# Editing a minibinder against a Chloroflexota response regulator receiver protein

The target is a response regulator receiver protein from Chloroflexota.

Target sequence: MRLLIAEDDAMNRDMIARRMRWEGFAITLANDGAEALHLARTEMPDLILLDMGLPKQNGWEVARQLKSDDATRHIPIIALTAYVLPEDRIKGLASGCDAYELKPIDFERLIQRIHDLTSDPAAP

Starting binder sequence: SPLSPERRAELRILARLAEILAEIRYRKYRALAAAGKEGTEEYAIYLRAYRGYMADYREYRRKLAA

The predicted pose of the binder on its target:
Amino acid sequence: MRLLIAEDDAMNRDMIARRMRWEGFAITLANDGAEALHLARTEMPDLILLDMGLPKQNGWEVARQLKSDDATRHIPIIALTAYVLPEDRIKGLASGCDAYELKPIDFERLIQRIHDLTSDPAAP
Amino acid sequence: SPLSPERRAELRILARLAEILAEIRYRKYRALAAAGKEGTEEYAIYLRAYRGYMADYREYRRKLAA
Repeated sequence: MRLLIAEDDAMNRDMIARRMRWEGFAITLANDGAEALHLARTEMPDLILLDMGLPKQNGWEVARQLKSDDATRHIPIIALTAYVLPEDRIKGLASGCDAYELKPIDFERLIQRIHDLTSDPAAP
Repeated sequence: SPLSPERRAELRILARLAEILAEIRYRKYRALAAAGKEGTEEYAIYLRAYRGYMADYREYRRKLAA
């Protein structure tokens, strides 16, 4: 299973990538939103982890662009955010994100959410 | 059962990263406290991040000791 991880902090990006590789995921890394949009199209990941804490980018707009593009709209997006307010989670889902996870990351819950979003859900 | 040498090496790297990230967040929220900003959202975010990285660090250390 292949993940695209968008995170602008180099050390935090390295830690998340190493932890997810430890869990058996193949990892593609994006340093910013523009790179995430490009790599989503060219690498065709099974899921995108999108850190919304990017200070100079609206991560919600990145999610909206991914969901509006026929080439990438099928790819599930998990928003990772430091914000604790329930309104921020609602905004994340309204942008087309498929799930929302609060930082600090609970990696066990994140992994379960990834599997839930990438497996075929029961139609009924 | 014992971890392979490769997996033990990866745990050591993860523990070191968690420790460094925790230290960075510790310094940030302590600086905010010294500036009288303990009631701010920024302080709470850094304190929560510190605690999360420390929990990660302790988990990786436990796995290494097992």

All structures and binding outcomes here are predicted by computation, not measured in a laboratory.

## Round 1: Arg7→Ile + Ala18→Phe + Glu41→Ile

The starting binder is the first baseline. Its Arg7 and Ala18, in helix 1, rest against target Trp22 and Met15 respectively, while its Glu41, in helix 2, meets target Tyr83. With these edits, predicted binding appears greatly diminished.

No reliable bound structure emerges. Phenylalanine may be too large for alanine's space, though the edits cannot be separated.

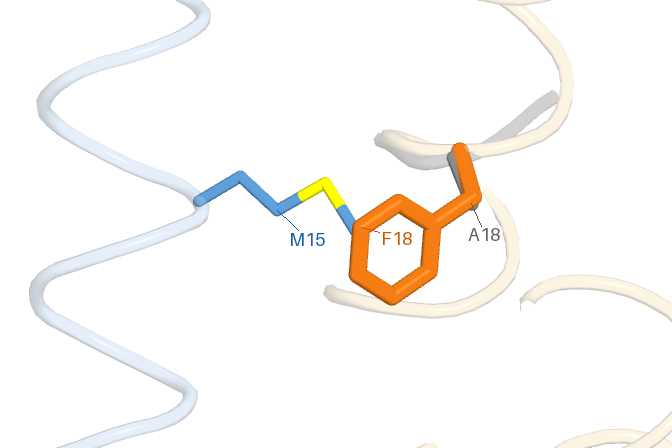
Ala18→Phe overlaid on the baseline pose near target Met15, with the old side chain gray, the new one orange and the target blue. These views use one predicted model apiece and draw its polar contacts as dashes; the text counts only contacts that most of the models share.

## Round 2: Arg7→Glu + Glu10→Arg + Asp56→Lys

Each edit reverses a charge. Binder Arg7 and Glu10 touch target Trp22, Glu10 also forms a salt bridge with target Arg18, and binder Asp56 lies against target Met15. Given these reversals, predicted binding drops sharply.

The new contacts are uncertain, but arginine at position 10 plausibly turns attraction to target Arg18 into repulsion.

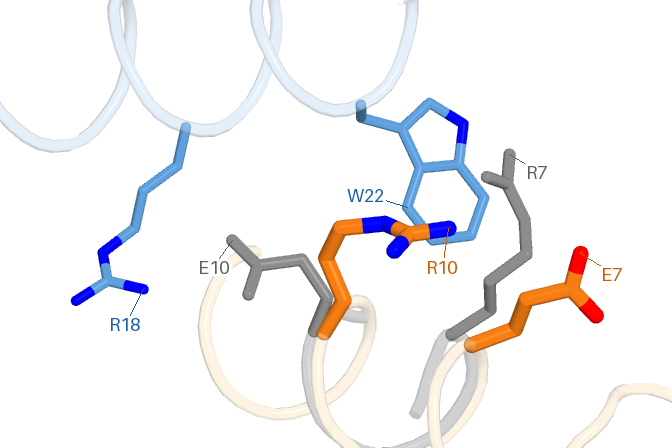
Glu10→Arg + Arg7→Glu overlaid on the baseline pose, with target Arg18 and Trp22.

## Round 3: Arg7→Met + Leu11→Met

Both original helix 1 residues lean on target Trp22. For the two methionines, the model expects binding to fall.

The binder cannot be placed with confidence. Methionine generally suits aromatic neighbors, so hydrophobic character alone seems insufficient here.

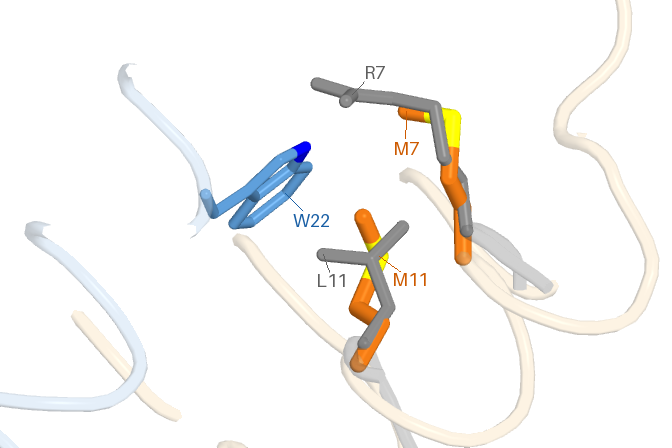
Arg7→Met + Leu11→Met beside target Trp22.

## Round 4: Ile13→Asp + Arg48→Val + Glu59→Gln

Binder Ile13 touches target Arg18, and binder Glu59 pairs with target Arg19. Binder Arg48 hydrogen-bonds to the target backbone at Ala82 and Lys103 and contacts Pro104. The predicted outcome for engagement of the target is a loss.

No dependable pose results. Valine's side chain cannot donate hydrogen bonds, which may account for part of the decline.

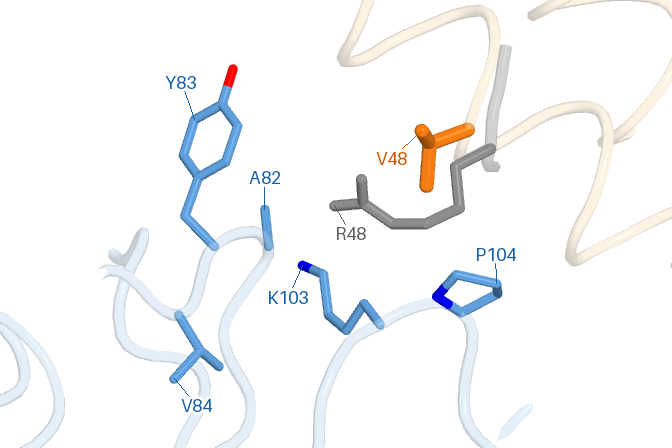
Arg48→Val with target Ala82, Tyr83, Val84, Lys103 and Pro104.

## Round 5: Arg7→Lys + Leu17→Val + Arg25→Lys

Along binder helix 1, Arg7 meets target Trp22, Leu17 covers target Asp14 and Met15, and Arg25 grazes target Asp9. Following these edits, the target is predicted to be bound far worse than by the baseline.

The bound arrangement is unresolved. Both lysines preserve charge, so the shorter reach of valine is one plausible cause.

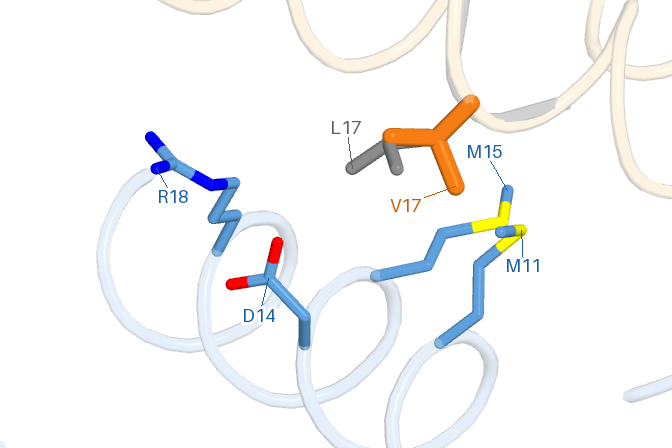
Leu17→Val overlaid on the baseline pose, with target Met11, Asp14, Met15 and Arg18.

## Round 6: Ile24→Asn + Met54→Leu + Ala55→Arg

Binder Ile24 brushes target Met11, while Met54 and Ala55 in binder helix 2 make no lasting target contact. In a word, the prediction is worse.

The model settles on no trustworthy complex, and the sparse original contacts do not explain the loss.

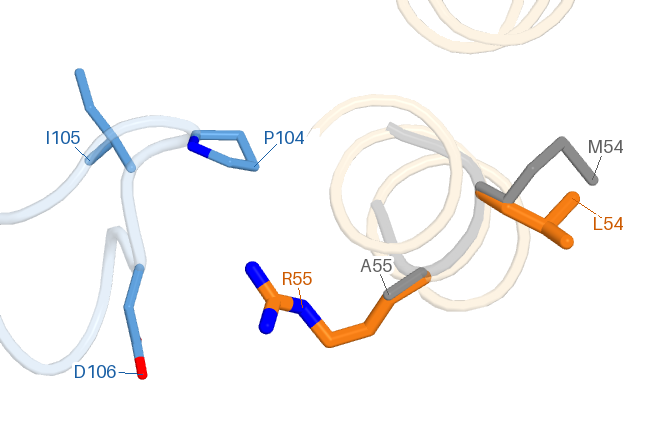
Ala55→Arg + Met54→Leu with target Pro104, Ile105 and Asp106.

## Round 7: Arg7→Lys + Arg25→Gln + Ala49→Ile

Binder Arg7 rests on target Trp22, binder Arg25 just reaches target Asp9, and binder Ala49 has no consistent target partner. In the presence of these edits, modelled binding appears much diminished.

Without a credible pose, the cause remains open. Both variants that replace Arg25 fare badly, but both also carry other edits.

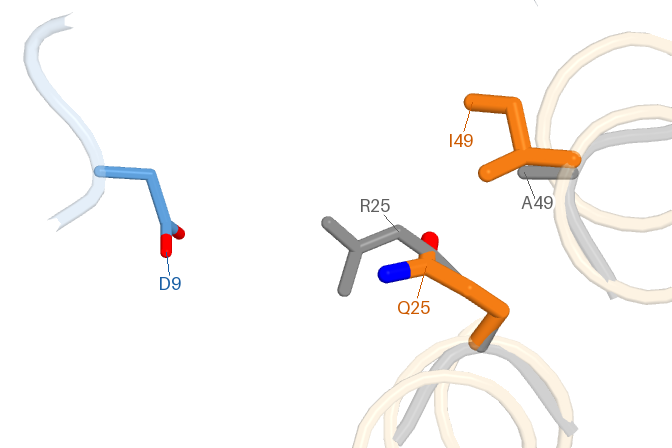
Ala49→Ile + Arg25→Gln overlaid on the baseline pose, with target Asp9.

## Round 8: Arg7→Lys + Ala55→Arg + Tyr60→Phe

Binder Arg7 contacts target Trp22, and binder Ala55 lacks a steady partner. Tyr60, in binder helix 2, lies against target Met15 and Arg19 and hydrogen-bonds to the latter. Given these edits, predicted binding rises, and all three enter the baseline.

Binder Lys7 and Phe60 retain the old packing, and Arg55 adds a hydrogen bond to the backbone of target Ile105. Binder Leu17 gains target Met11, while target Arg19 loses both the tyrosine hydrogen bond and its salt bridge to binder Glu59. The added contacts may outweigh these losses. Lys7 and Arg55 also appear in earlier losing variants, so a group's result is no verdict on each member.

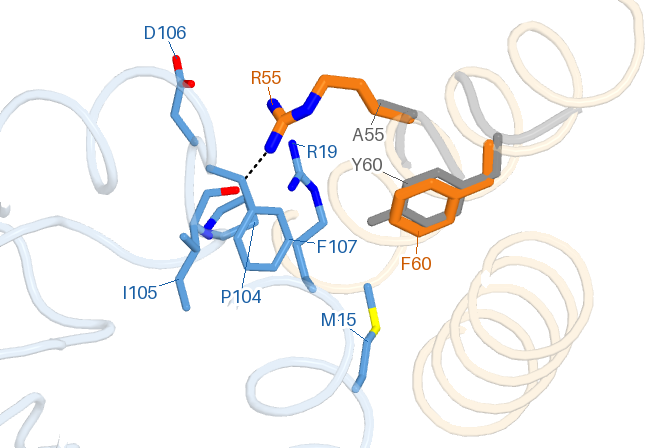
Tyr60→Phe + Ala55→Arg with target Met15, Arg19 and Pro104 through Phe107.

## Round 9: Leu3→Val + Leu14→Lys + Arg48→Met

Leu3, in the binder's opening loop, touches target Trp22. Binder Leu14 sits among target Met15, Arg18 and Arg19, and binder Arg48 bonds to the target backbone at Ala82 and Lys103. For these edits, the model expects binding to fall steeply.

No pose is convincing. Lysine probably suffers between two target arginines, and methionine cannot replace Arg48's hydrogen bonds.

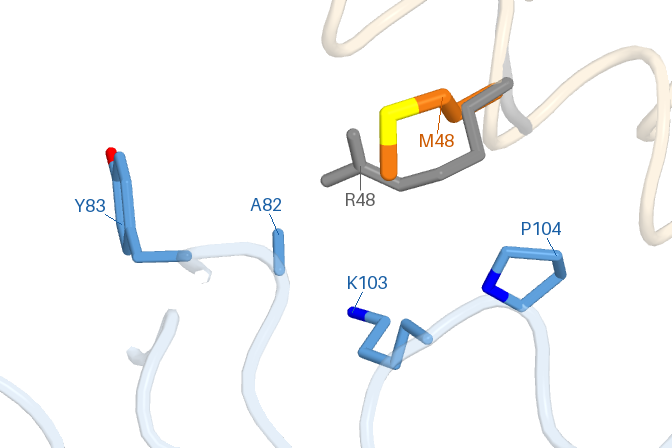
Arg48→Met overlaid on the baseline pose, with target Ala82, Tyr83, Lys103 and Pro104.

## Round 10: Arg48→His + Ala49→Phe + Tyr53→Phe

In binder helix 2, Arg48 bonds to the backbone of target Ala82 and Lys103, Ala49 has no regular contact, and Tyr53 touches target Met15 and hydrogen-bonds to target Asn12. The computed outcome for target engagement is an improvement, and all three edits are carried forward.

Binder His48 keeps the bond to target Lys103 and lies against Leu102 and Pro104. Binder Phe49 covers target Ala82, Lys103 and Pro104, while binder Phe53 spans target Met15 and Pro104. Elsewhere, binder Lys7 and Arg55 gain bonds to the backbone of target Trp22 and Pro104 respectively, and binder Lys63 forms a salt bridge with target Glu108. Aromatic rings pack well against proline, which may underlie the shared gain.

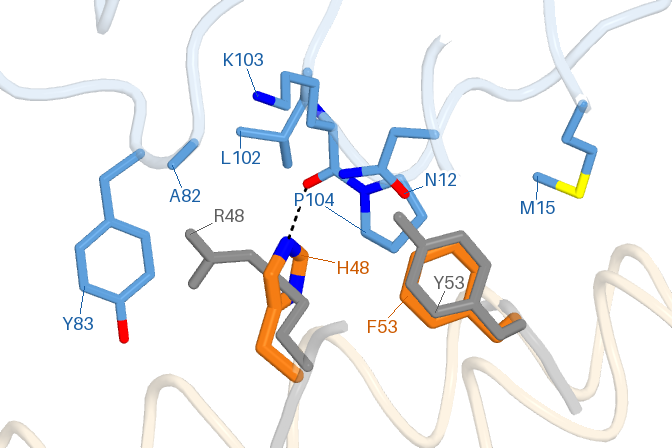
Arg48→His + Tyr53→Phe with target residues including Asn12, Met15, Leu102, Lys103 and Pro104.

## Round 11: Leu17→Glu + Leu21→Tyr + Phe60→Gln

Binder Leu17 contacts target Asp14 and Met15, binder Leu21 contacts target Met11 and Met15, and binder Phe60 contacts target Arg19 and Phe107. Following these edits, the target is expected to be bound far worse than by the baseline.

The new interface is undetermined. All three nonpolar side chains become more polar, and glutamate may also repel target Asp14.

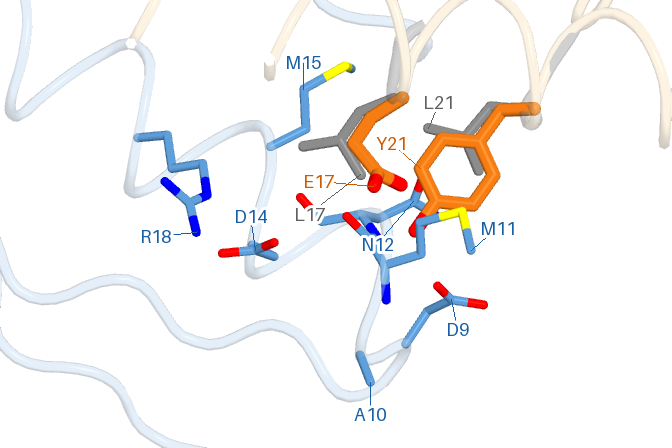
Leu21→Tyr + Leu17→Glu overlaid on the baseline pose, with target residues including Met11, Asp14 and Met15.

## Round 12: Leu11→Met + Leu21→Phe + Phe60→Asp

Binder Leu11 leans on target Trp22, binder Leu21 on target Met11 and Met15, and binder Phe60 on target Arg19 and Phe107. Summed up briefly, predicted binding is far worse.

Again the pose is uncertain. This round and the previous one both enlarge position 21 and remove the ring at 60, so crowding or lost packing could be responsible.

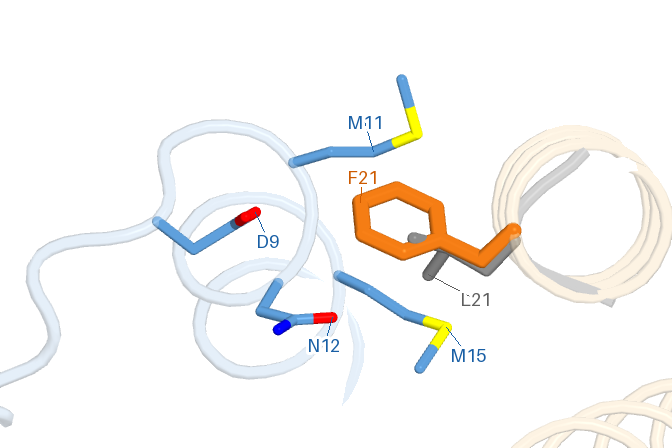
Leu21→Phe overlaid on the baseline pose, with target Asp9, Met11, Asn12 and Met15.

## Round 13: Phe53→Ser + Arg55→Lys

Binder Phe53 spans target Met15 and Pro104. Binder Arg55 bonds to the backbone of target Pro104 and Ile105 and touches Asp106. With this pair present, predicted binding appears severely diminished.

No secure placement is found. Serine is probably too small to fill the ring's place, although lysine may contribute to the loss.

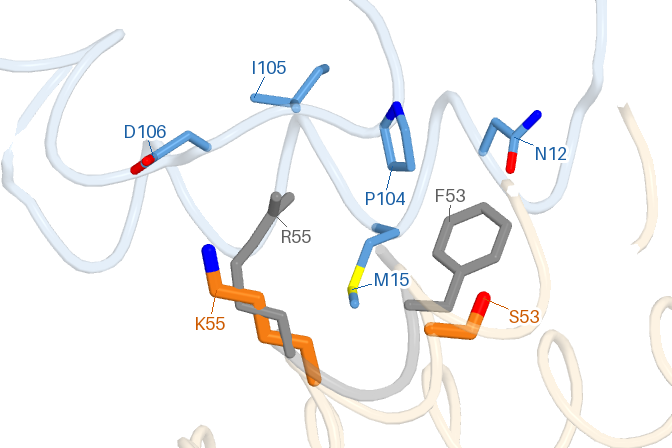
Arg55→Lys + Phe53→Ser with target Asn12, Met15, Pro104, Ile105 and Asp106.

## Round 14: Phe53→Leu + Glu59→Arg

Binder Phe53 touches target Met15 and Pro104, while binder Glu59 sits against the like-charged target Glu108. Given these edits, computed binding drops heavily.

Binder Arg59 forms a salt bridge with target Asp106, but binder Leu53 only skims target Met15. Binder Arg55 loses its bond to target Pro104, and binder Lys63 its bridge to target Glu108. Together with round 13, this suggests that position 53 needs its ring, and that a new salt bridge need not compensate for lost packing.

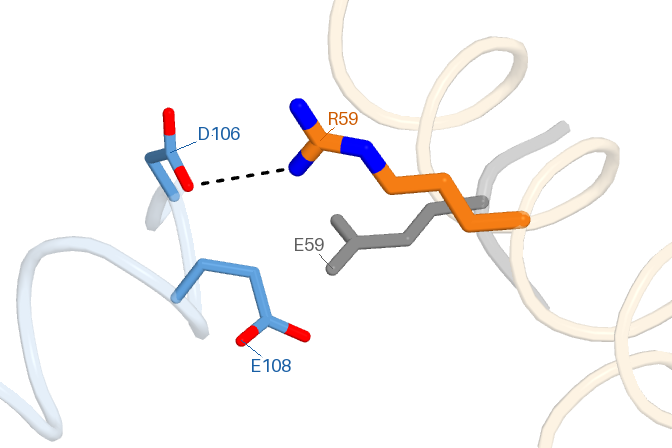
Glu59→Arg with target Asp106 and Glu108.

## Round 15: Ile13→Leu + Leu14→Gln + Phe49→Trp

Binder Ile13 meets target Arg18, binder Leu14 nestles among target Met15, Arg18 and Arg19, and binder Phe49 covers target Ala82, Lys103 and Pro104. For this combination, the model expects a large fall in binding.

New contacts cannot be assigned reliably. As in round 9, a polar replacement for Leu14 may spoil nonpolar packing, and tryptophan may also be too bulky.

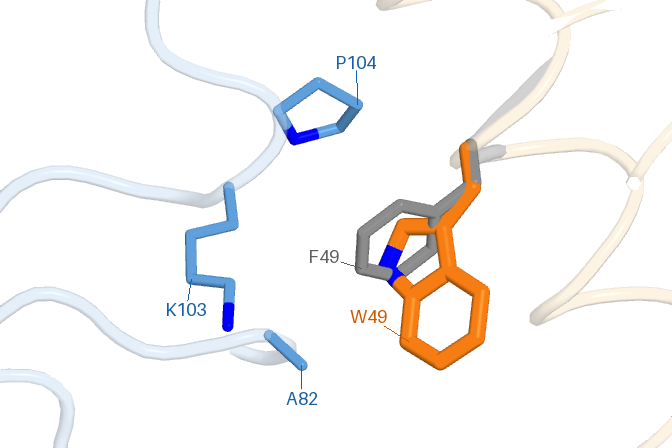
Phe49→Trp overlaid on the baseline pose, with target Ala82, Lys103 and Pro104.

## Round 16: Phe49→Asn + Asp56→Asn

Binder Phe49 lies over target Ala82, Lys103 and Pro104, and binder Asp56 adjoins target Phe107. The predicted outcome for engagement is an improvement, so both asparagines join the baseline.

Binder Asn49 touches only target Pro104, and binder His48 shifts its packing from target Pro104 to Tyr83. Binder Asn56 stays against target Phe107 and gains a hydrogen bond to the backbone of Ile105. Unlike aspartate, asparagine can donate such a bond and brings no charge to a nonpolar neighbor. That is a likely reason, though neither edit is tested alone.

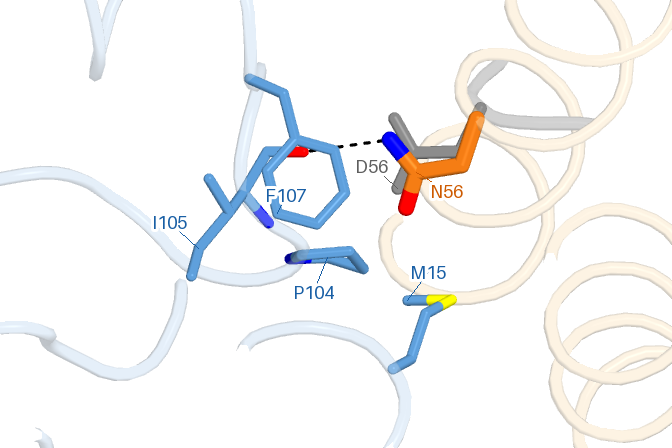
Asp56→Asn with target Met15, Pro104, Ile105 and Phe107.

## Round 17: Ala18→Leu + Ala44→Trp

Binder Ala18 and Ala44 make only glancing contact with target Met15 and Tyr83 respectively. After these enlargements, the target is predicted to be bound much less well than by the baseline.

Binder Leu18 now rests on target Met15 and binder Glu10 on target Trp22, but the new tryptophan finds no steady partner. Binder His48 loses target Leu102 and its bond to Lys103, and binder Glu59 loses the baseline's salt bridge with target Arg19. Added bulk may displace helix 2, in keeping with the crowding suspected in round 1.

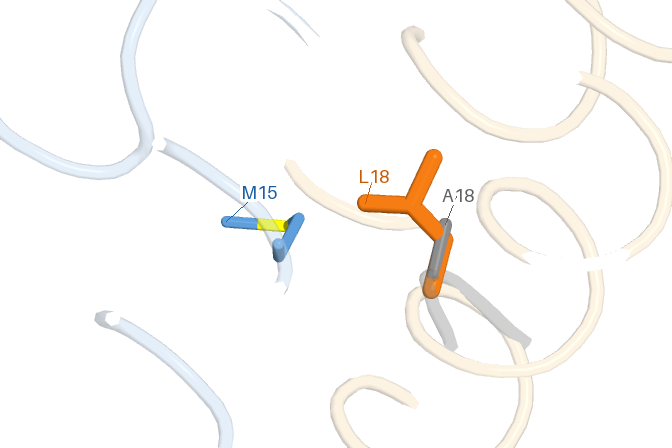
Ala18→Leu beside target Met15.

## Round 18: Leu21→Gln + Arg55→Leu

Binder Leu21 contacts target Met11 and Met15, and binder Arg55 bonds to the backbone of target Pro104. In a word, the prediction is neutral, and the baseline stands.

Binder Gln21 keeps target Met11 and hydrogen-bonds to Asn12, while binder Leu55 has no persistent contact. Binder Asn56 and Phe60 gain target Met15, and binder Leu17 loses target Asp14. The gains and losses may roughly cancel.

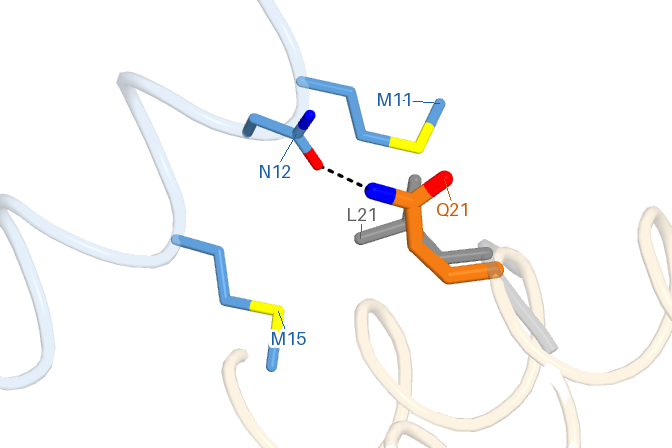
Leu21→Gln with target Met11, Asn12 and Met15.

## Round 19: Ser1→Pro + Ile45→Tyr + Tyr46→His

Ile45, in binder helix 2, rests on target Tyr83, whereas binder Ser1 and Tyr46 have no sustained target contact. In the presence of these edits, predicted binding appears essentially unaffected, and none is kept.

Binder Tyr45 brushes target Ala82, Tyr83 and Val84, and the other two positions remain unengaged. These sites seem peripheral to the interface.

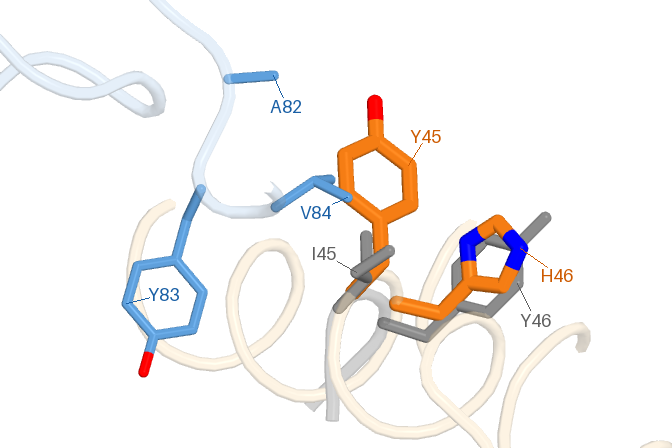
Ile45→Tyr + Tyr46→His with target Ala82, Tyr83 and Val84.

## The resulting design and what the predictions favor

The best design is the baseline from round 16, which has a confidently modelled interface and is predicted to bind far better than the start. It carries Arg7→Lys + Arg48→His + Ala49→Asn + Tyr53→Phe + Ala55→Arg + Asp56→Asn + Tyr60→Phe.

Final binder sequence: SPLSPEKRAELRILARLAEILAEIRYRKYRALAAAGKEGTEEYAIYLHNYRGFMRNYREFRRKLAA

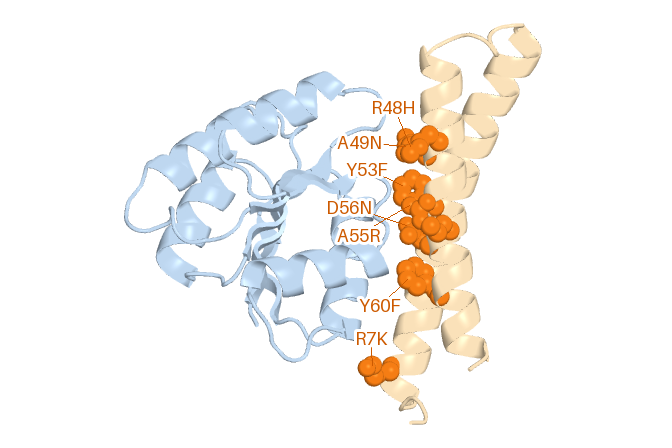
The final complex, with the target pale blue, the binder pale orange and side chains that differ from the start as orange spheres.

Because every round combines edits, preferences at single positions are inferences. On binder helix 1, the predictions favor a nonpolar face of Leu11, Ile13, Leu14, Leu17, Ile20 and Leu21 against the target helix from Met11 to Trp22. Binder Lys7 adds contact with target Trp22, and binder Glu10 pairs with target Arg18. Position 18 seems best kept small, while 21 can accept glutamine.

On binder helix 2, they favor phenylalanine at 53, against target Met15 and Pro104, and at 60, against target Arg19 and Phe107. They also favor hydrogen-bond donors facing the target backbone from Lys103 to Ile105, notably binder His48 and Asn56. Binder Arg55 bonds there too but appears replaceable, and position 49 needs no ring.

The predictions disfavor polar replacements for binder Leu14, a shorter or acidic residue at 17, bulk at 18, aromatic rings at 21 and positive charge at 10. They likewise disfavor removing the hydrogen-bond donor at 48 or the rings at 53 and 60.